The starting design is an 82-residue minibinder that rests a sheet and its first helix against a MoaD/ThiS family protein from an Anaerolineae bacterium.

Target sequence: MNPFHPFPQSVDSALLQVGVRMANAMHVRVRIFATLLRHVPDLRPGTFLDMDLPQGATILDLIQRLQLPVEEVKVAFVNGRSRPFDWPLQEGDEVGLFPAIAGG

Starting binder: DKKYSNYFLSRRKIDEEDAKNIVKELGFNDKTKPKAKEIAAEILGFDEGMTILKISYDEGTLYVIYRKNGKLYFDVVEILDQ

Predicted structure:
């Protein structure tokens, strides 16, 4: 009588999950300026927010992940350069997001 | 005698295309220029060879585009506790 099977039941599921996570993750740092901070209540001025994004994510995907109103974001910088919102992000990118300057 | 002692400075070296885009999209306000220049003098100072191209101040944030030594810069200063 053999009470144990020689094969683990979950090996295929574990391998699939590990592969998906490794293929889909990249890390960026985001600084959110001025009135955009109203949409991120726990973030203090002058600080970076650490974000994990799927591989291939764009600036627009980041704005949407942050739940910022897209129409309020007017300029995005990636590593010190202004970029269009369809710009693909890469591991280690530093992003700055700016709204319009409200007139006094 | 310093009026501003608690702020964050973000300084970016930019090119002409960046400057055009920033000016087009952010909407600098000339009515705030006197106040913005006062704050800029206190926090950033002025060096010879520095030319301010655009400047605005709104709700505790100073925005400056300037040229120094042939290079363009975009400075943003977020003043805390003001």
């Amino acid at each position: 009588m053999n009470p144990f099977h020689p094969f683990p039941q979950s090996v295929d599921s574990a391998l699939l999950q590990v592969g998906v996570r490794m293929a889909n993750a990249m890390h960026v740092r985001v600084r959110i300026f001025a009135t955009l901070l109203r949409h991120v209540p726990d973030l203090r001025p002058g600080t970076f927010l650490d974000m994990d994004l799927p591989q291939g994510a764009t600036i627009l995907d980041l704005i949407q992940r942050l739940q910022l109103p897209v129409e309020e974001v007017k300029v995005a910088f990636v590593n010190g350069r202004s970029r269009p919102f369809d710009w693909p992000l890469q591991e280690g990118d530093e992003v700055g997001l700016f709204p319009a300057i409200a007139g006094g | 005698d310093k009026k501003y002692s608690n702020y964050f400075l973000s300084r970016r070296k930019i090119d002409e295309e960046d400057a055009k885009n920033i000016v087009k999209e952010l909407g600098f306000n000339d009515k705030t220029k006197p106040k913005a220049k006062e704050i800029a003098a206190e926090i950033l100072g002025f060096d010879e060879g520095m030319t301010i191209l655009k400047i605005s101040y709104d709700e505790g944030t100073l925005y400056v585009i300037y040229r120094k030594n042939g290079k363009l810069y975009f400075d943003v200063v977020e003043i805390l506790d003001q």

The binder's sheet covers target F33, F77 and F98, while several binder side chains gather around target I101. Acidic binder residues form salt bridges with target R31, R38 and R81. All structures and outcomes here are computed predictions, untested by experiment. Each variant is built on the incumbent, the best design so far, and compared with it.

## Variant 1: D58E, V76M

D58, in strand 2, touches target I101, and V76, in strand 4, lies against target F33 and F98. The variant underperforms badly in silico. Both longer side chains keep the same partners, so the contacts do not explain the loss.

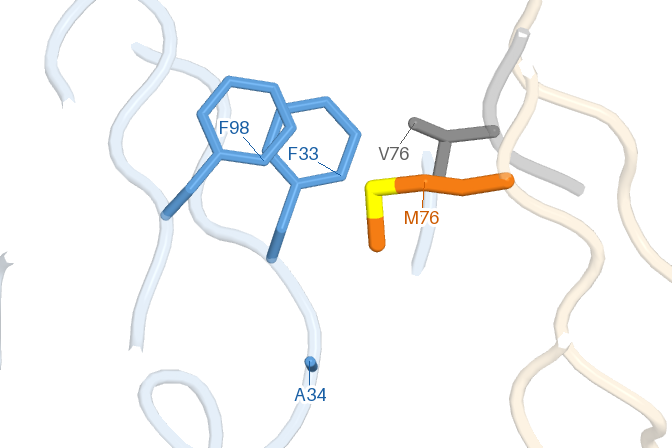
V76M beside target F33, A34 and F98, with the old side chain gray, the new one orange and target residues blue. Dashes in these pictures mark polar contacts in a single prediction; the text counts only contacts that most of the models share.

## Variant 2: F8V, E25R, F28L

F8, in strand 1, meets target P45 and G46. Helix residue E25 touches target K74 and V75, and loop residue F28 touches target I101. In silico, this variant underperforms by a wide margin. V8 keeps only G46, while R25 and L28 retain their partners. Binder S56 loses target I101, though contacts appear elsewhere. Placing arginine beside target K74 may cause repulsion.

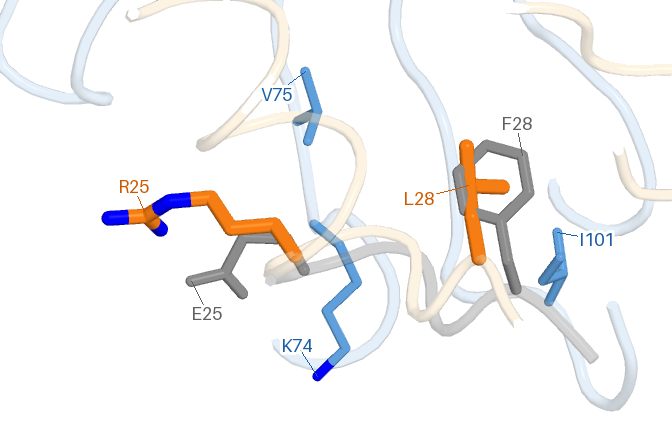
E25R and F28L with target K74, V75 and I101.

## Variant 3: D15N, Y63V

Loop residue D15 forms a salt bridge with target R81, and Y63, in strand 3, contacts target I101. The pair underperforms in silico. Neutral N15 loses the bridge. V63 still reaches I101, but binder F28 and S56 no longer do. Either loss could be responsible.

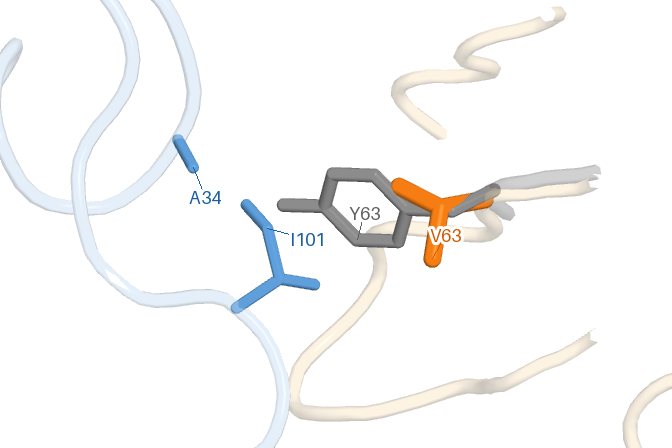
Y63V near target A34 and I101.

## Variant 4: R12K, I14V

R12, in strand 1, lies across target F77 and F98, while nearby I14 grazes F77. These conservative swaps underperform in silico. V14 settles against F77, but K12 misses F98, and binder D18 loses its hydrogen bond to the backbone of target S82. Those losses may outweigh the gain.

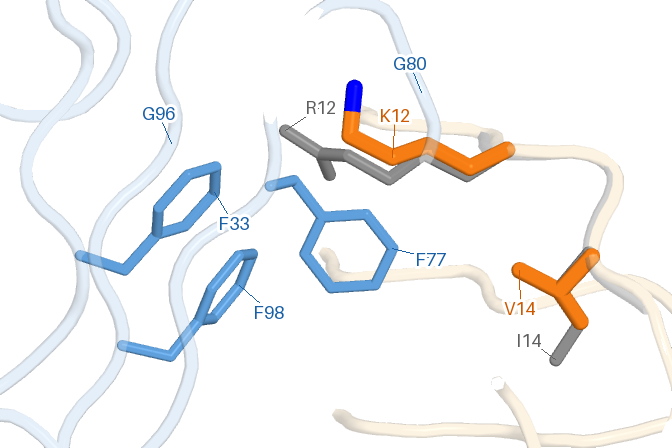
R12K and I14V with target F33, F77, G80 and F98.

## Variant 5: R12Q, D18A, E78Q

R12 covers target F77 and F98. D18, in helix 1, and E78, in strand 4, pair with target R81 and R31 respectively. The result underperforms heavily in silico. Q12 loses F98, both salt bridges vanish, and A18 cannot hydrogen bond to target S82. Q78 keeps a hydrogen bond to target A34 and touches F33, apparently too little to compensate.

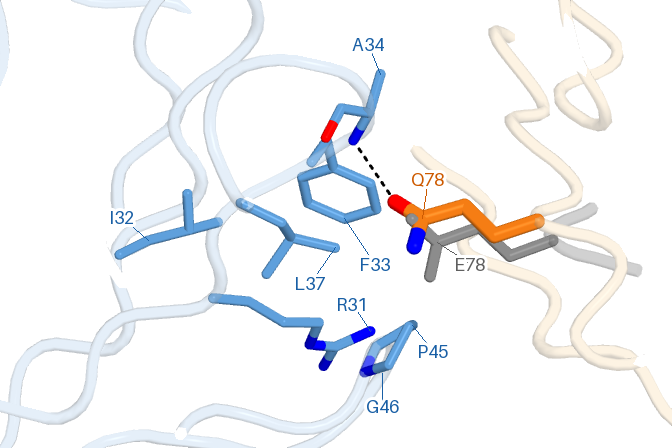
E78Q among target R31, F33, A34 and P45.

## Variant 6: K13L, I22L, T61M

Helix residue I22 rests on target F77, while strand residues K13 and T61 only skim target G80 and A34 respectively. This combination underperforms sharply in silico. L22 adds target V75 and the L13 backbone hydrogen bonds to target R81, but binder E59 loses its salt bridge with target R38. The new contacts may come at the expense of overall fit.

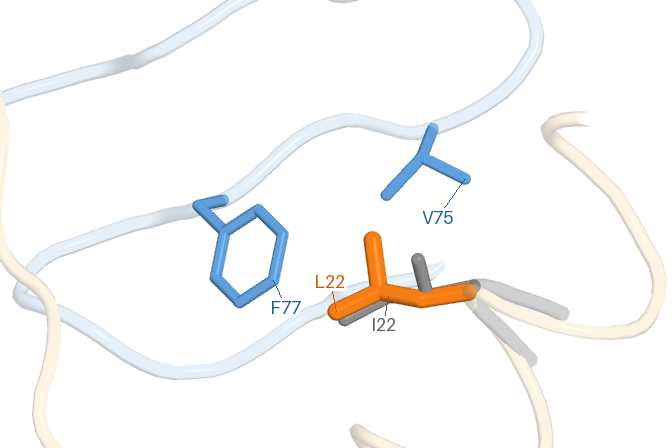
I22L beside target V75 and F77.

## Variant 7: N21Q, L26F

In helix 1, N21 brushes target V75 and S82. L26 nestles against target V75 and I101, sharing a backbone hydrogen bond with the latter. The variant greatly underperforms in silico. No reliable arrangement of the complex is predicted, so new contacts cannot be read. Phenylalanine may be too bulky here.

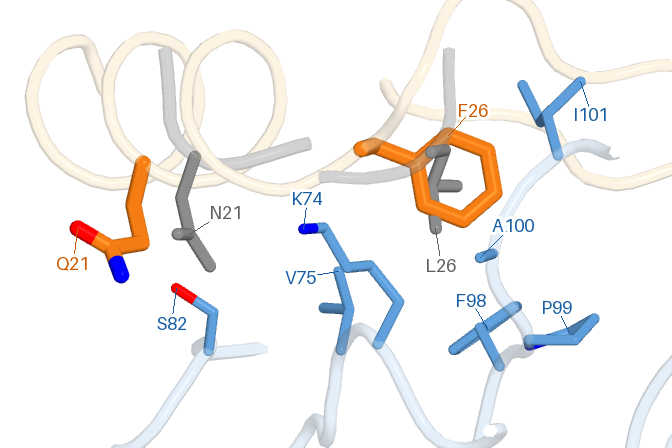
L26F and N21Q with target V75, S82, F98 and I101.

## Variant 8: F8K, L26Q

Two hydrophobic residues turn polar: F8, against target P45 and G46, and L26, against target V75 and I101. In silico the pair underperforms severely. The binder's placement is uncertain, plausibly because polar groups suit these nonpolar surfaces poorly.

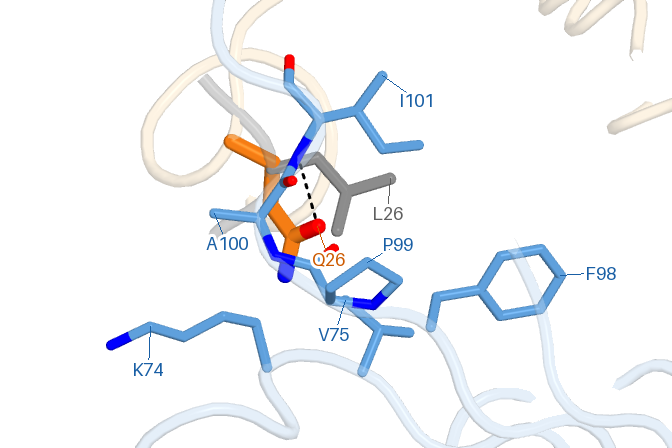
L26Q near target V75, F98 and I101.

## Variant 9: E25D, L80H

E25 lies along target K74 and V75, and L80, near the binder's end, touches target P45. This variant also underperforms by a large margin in silico. It yields no dependable complex. Aspartate's shorter reach or histidine's polarity could be the cause.

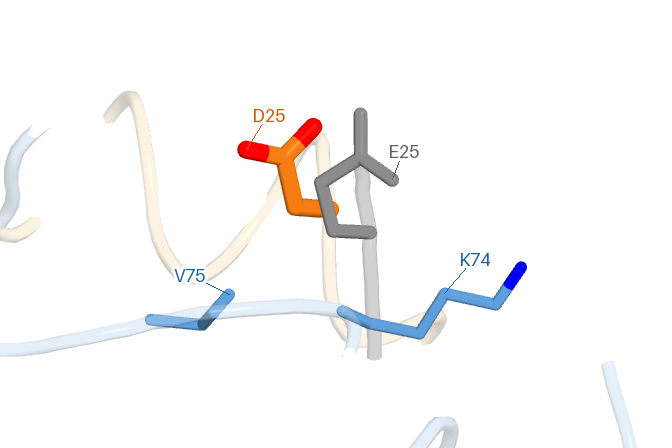
E25D beside target K74 and V75.

## Variant 10: S10F, D18E

S10, in strand 1, touches target F33, while D18 engages target R81 and the S82 backbone. The variant outperforms the starting design in silico and becomes the incumbent. F10 spans target F33, F77 and F98, and binder R12 trades F98 for target G80. E18 keeps both polar links and also leans on S82. An aromatic ring probably fills this aromatic patch better than serine, although neither swap is tested alone.

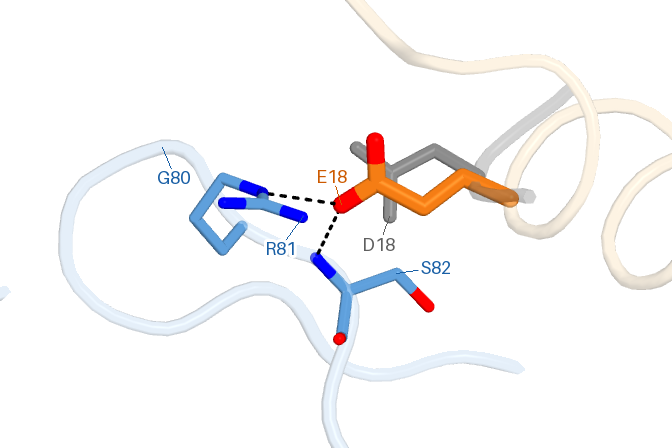
D18E with target G80, R81 and S82.

## Variant 11: L9K, E18I

L9, in strand 1, hardly reaches target R31, whereas the newly adopted E18 holds target R81 and S82. Together the swaps underperform markedly in silico. The complex is too uncertain to interpret, but isoleucine can supply neither of glutamate's polar links, a likely cost.

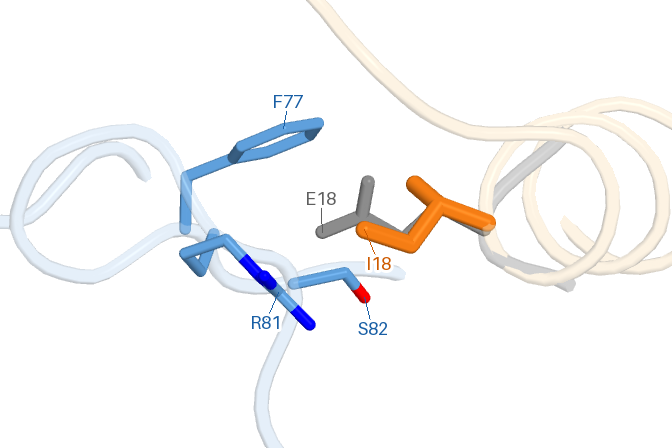
E18I near target F77, R81 and S82.

## Variant 12: F8K, E25A, L26V

F8 contacts target P45 and G46, while E25 and L26 together cover target K74, V75 and I101. The trio underperforms steeply in silico, and the binder finds no convincing position. Shortening adjacent helix residues may leave V75 poorly covered, though K8 could also contribute.

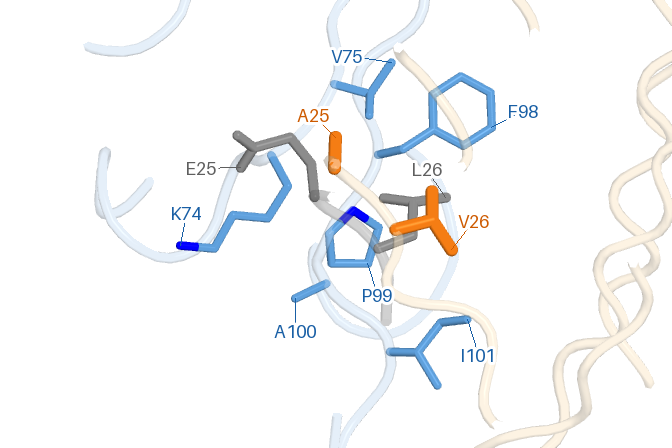
L26V and E25A with target K74, V75 and I101.

## Variant 13: F8A, E18Y

F8 sits over target P45 and G46, and E18 pairs with target R81. In silico, the variant underperforms the incumbent by far. No trustworthy arrangement emerges. Losing the charge at position 18 is again a plausible reason, inseparable here from trimming position 8.

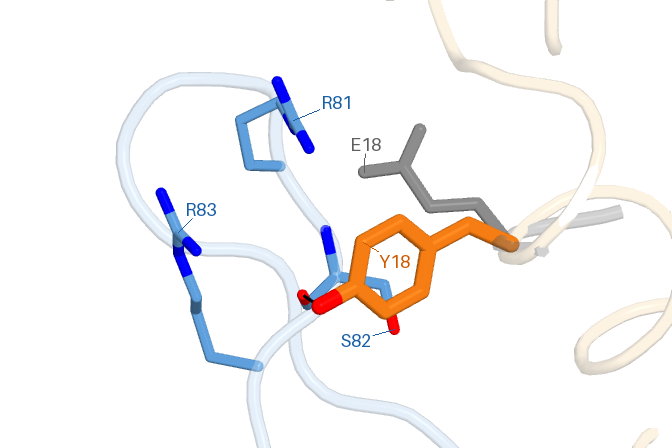
E18Y beside target R81, S82 and R83.

## Variant 14: R12Q, N21H

R12 now touches target F77 and G80, and N21 skims target V75 and S82. This pair outperforms in silico, so both swaps join the incumbent. Q12 keeps its partners and adds a hydrogen bond to the G80 backbone, while H21 stays peripheral. Binder F8 shifts from target P45 toward R31 and F33, binder F10 releases target F77, and binder E78 loses its salt bridge.

R12Q also appears in variant 5, with different companions. It may fare better here because binder F10 covers target F98 and position 18 remains acidic.

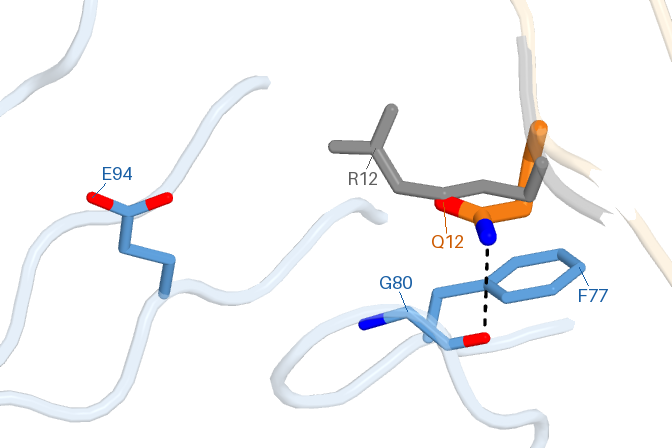
R12Q with target F77, G80 and E94.

## Variant 15: F8Y, F28L, T32N

F8 now meets target R31, F33 and G46, and F28 touches target I101. T32, in helix 2, has no lasting target contact. The variant underperforms in silico. Y8 keeps only G46, and N32 stays clear. L28 scarcely reaches I101, which binder L26 and S56 also stop packing against. New hydrogen bonds to target A102 seem not to offset this loosening.

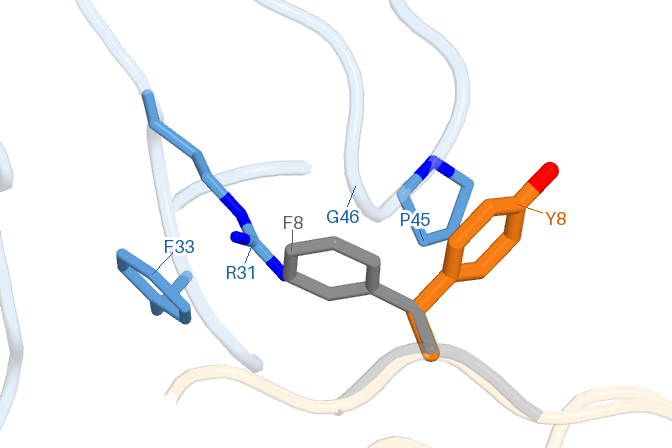
F8Y among target R31, F33, P45 and G46.

## Variant 16: E18A, F28L

E18 holds target R81 and S82, and F28 flanks target I101. Swapping both gives a design that underperforms strongly in silico. Packing around I101 loosens as in variant 15, and A18 also forfeits the salt bridge and hydrogen bond, which may explain the larger drop.

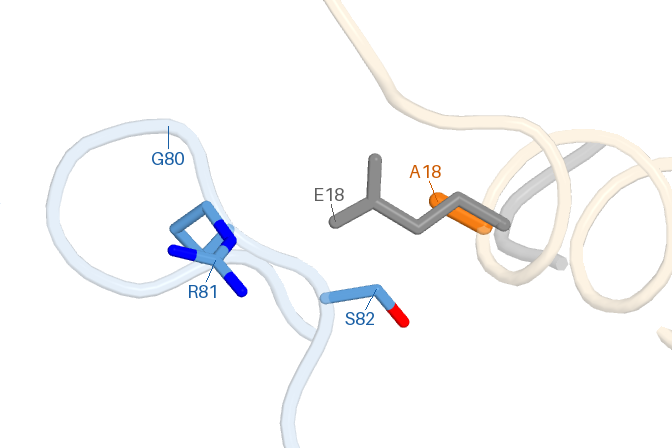
E18A beside target G80, R81 and S82.

## Variant 17: F8T, D58H, Y63W

F8 lies against target R31, F33 and G46, while D58 and Y63 both touch target I101. In silico the variant outperforms the incumbent and replaces it. W63 spreads over target A34, F98, P99 and I101, H58 adds target A102, and T8 rests on target P45 and G46. Binder E25 loses target K74. Tryptophan's broad ring plausibly links the aromatic patch to I101, but credit cannot be assigned to one swap.

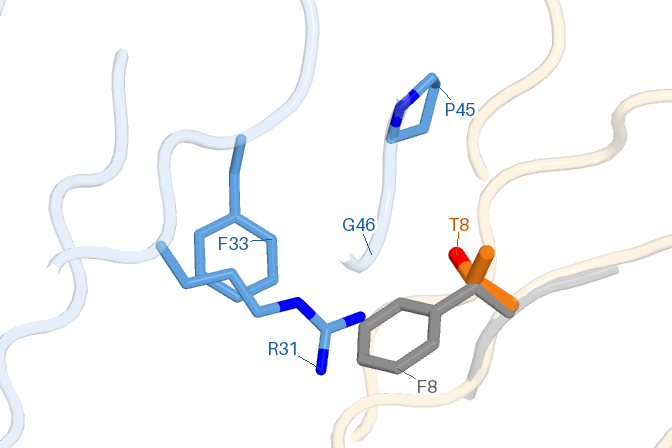
F8T with target R31, F33, P45 and G46.

## What the predictions favor

Variant 17 is the overall best and far outperforms the start in silico, with a confidently predicted interface. It carries F8T, S10F, R12Q, D18E, N21H, D58H and Y63W.

Final binder: DKKYSNYTLFRQKIDEEEAKHIVKELGFNDKTKPKAKEIAAEILGFDEGMTILKISYHEGTLWVIYRKNGKLYFDVVEILDQ

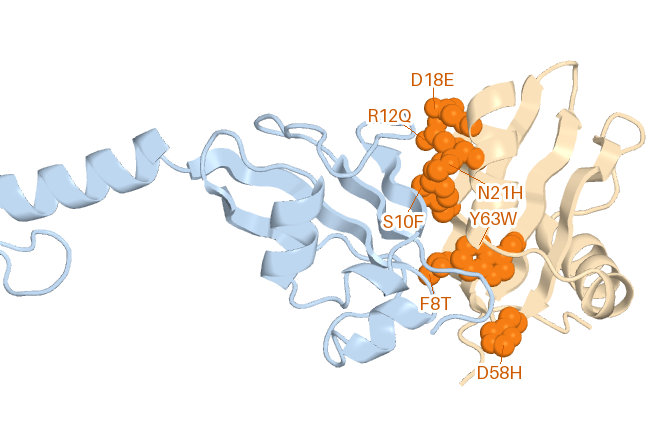
The final complex, with the target pale blue, the binder pale orange and side chains that differ from the start as orange spheres.

Because the swaps come in groups, preferences at single positions are inferences. The predictions favor broad hydrophobic cover of target F33, F77 and F98, supplied by binder F10, I22, W63, F74 and V76. Around target I101, they favor keeping binder L26 and F28, alongside S56, H58 and W63.

Among polar contacts, they favor acids at binder positions 15 and 18 facing target R81, and at 59 facing target R38. With F10 present, binder Q12 suits the backbone of target G80. Binder position 8 need not be aromatic, and the salt bridge to target R31 appears dispensable.

The swaps to avoid in the binder are those that recur only in underperforming variants: removing the acid at position 18, replacing E25 or L26, and shrinking F28 to leucine.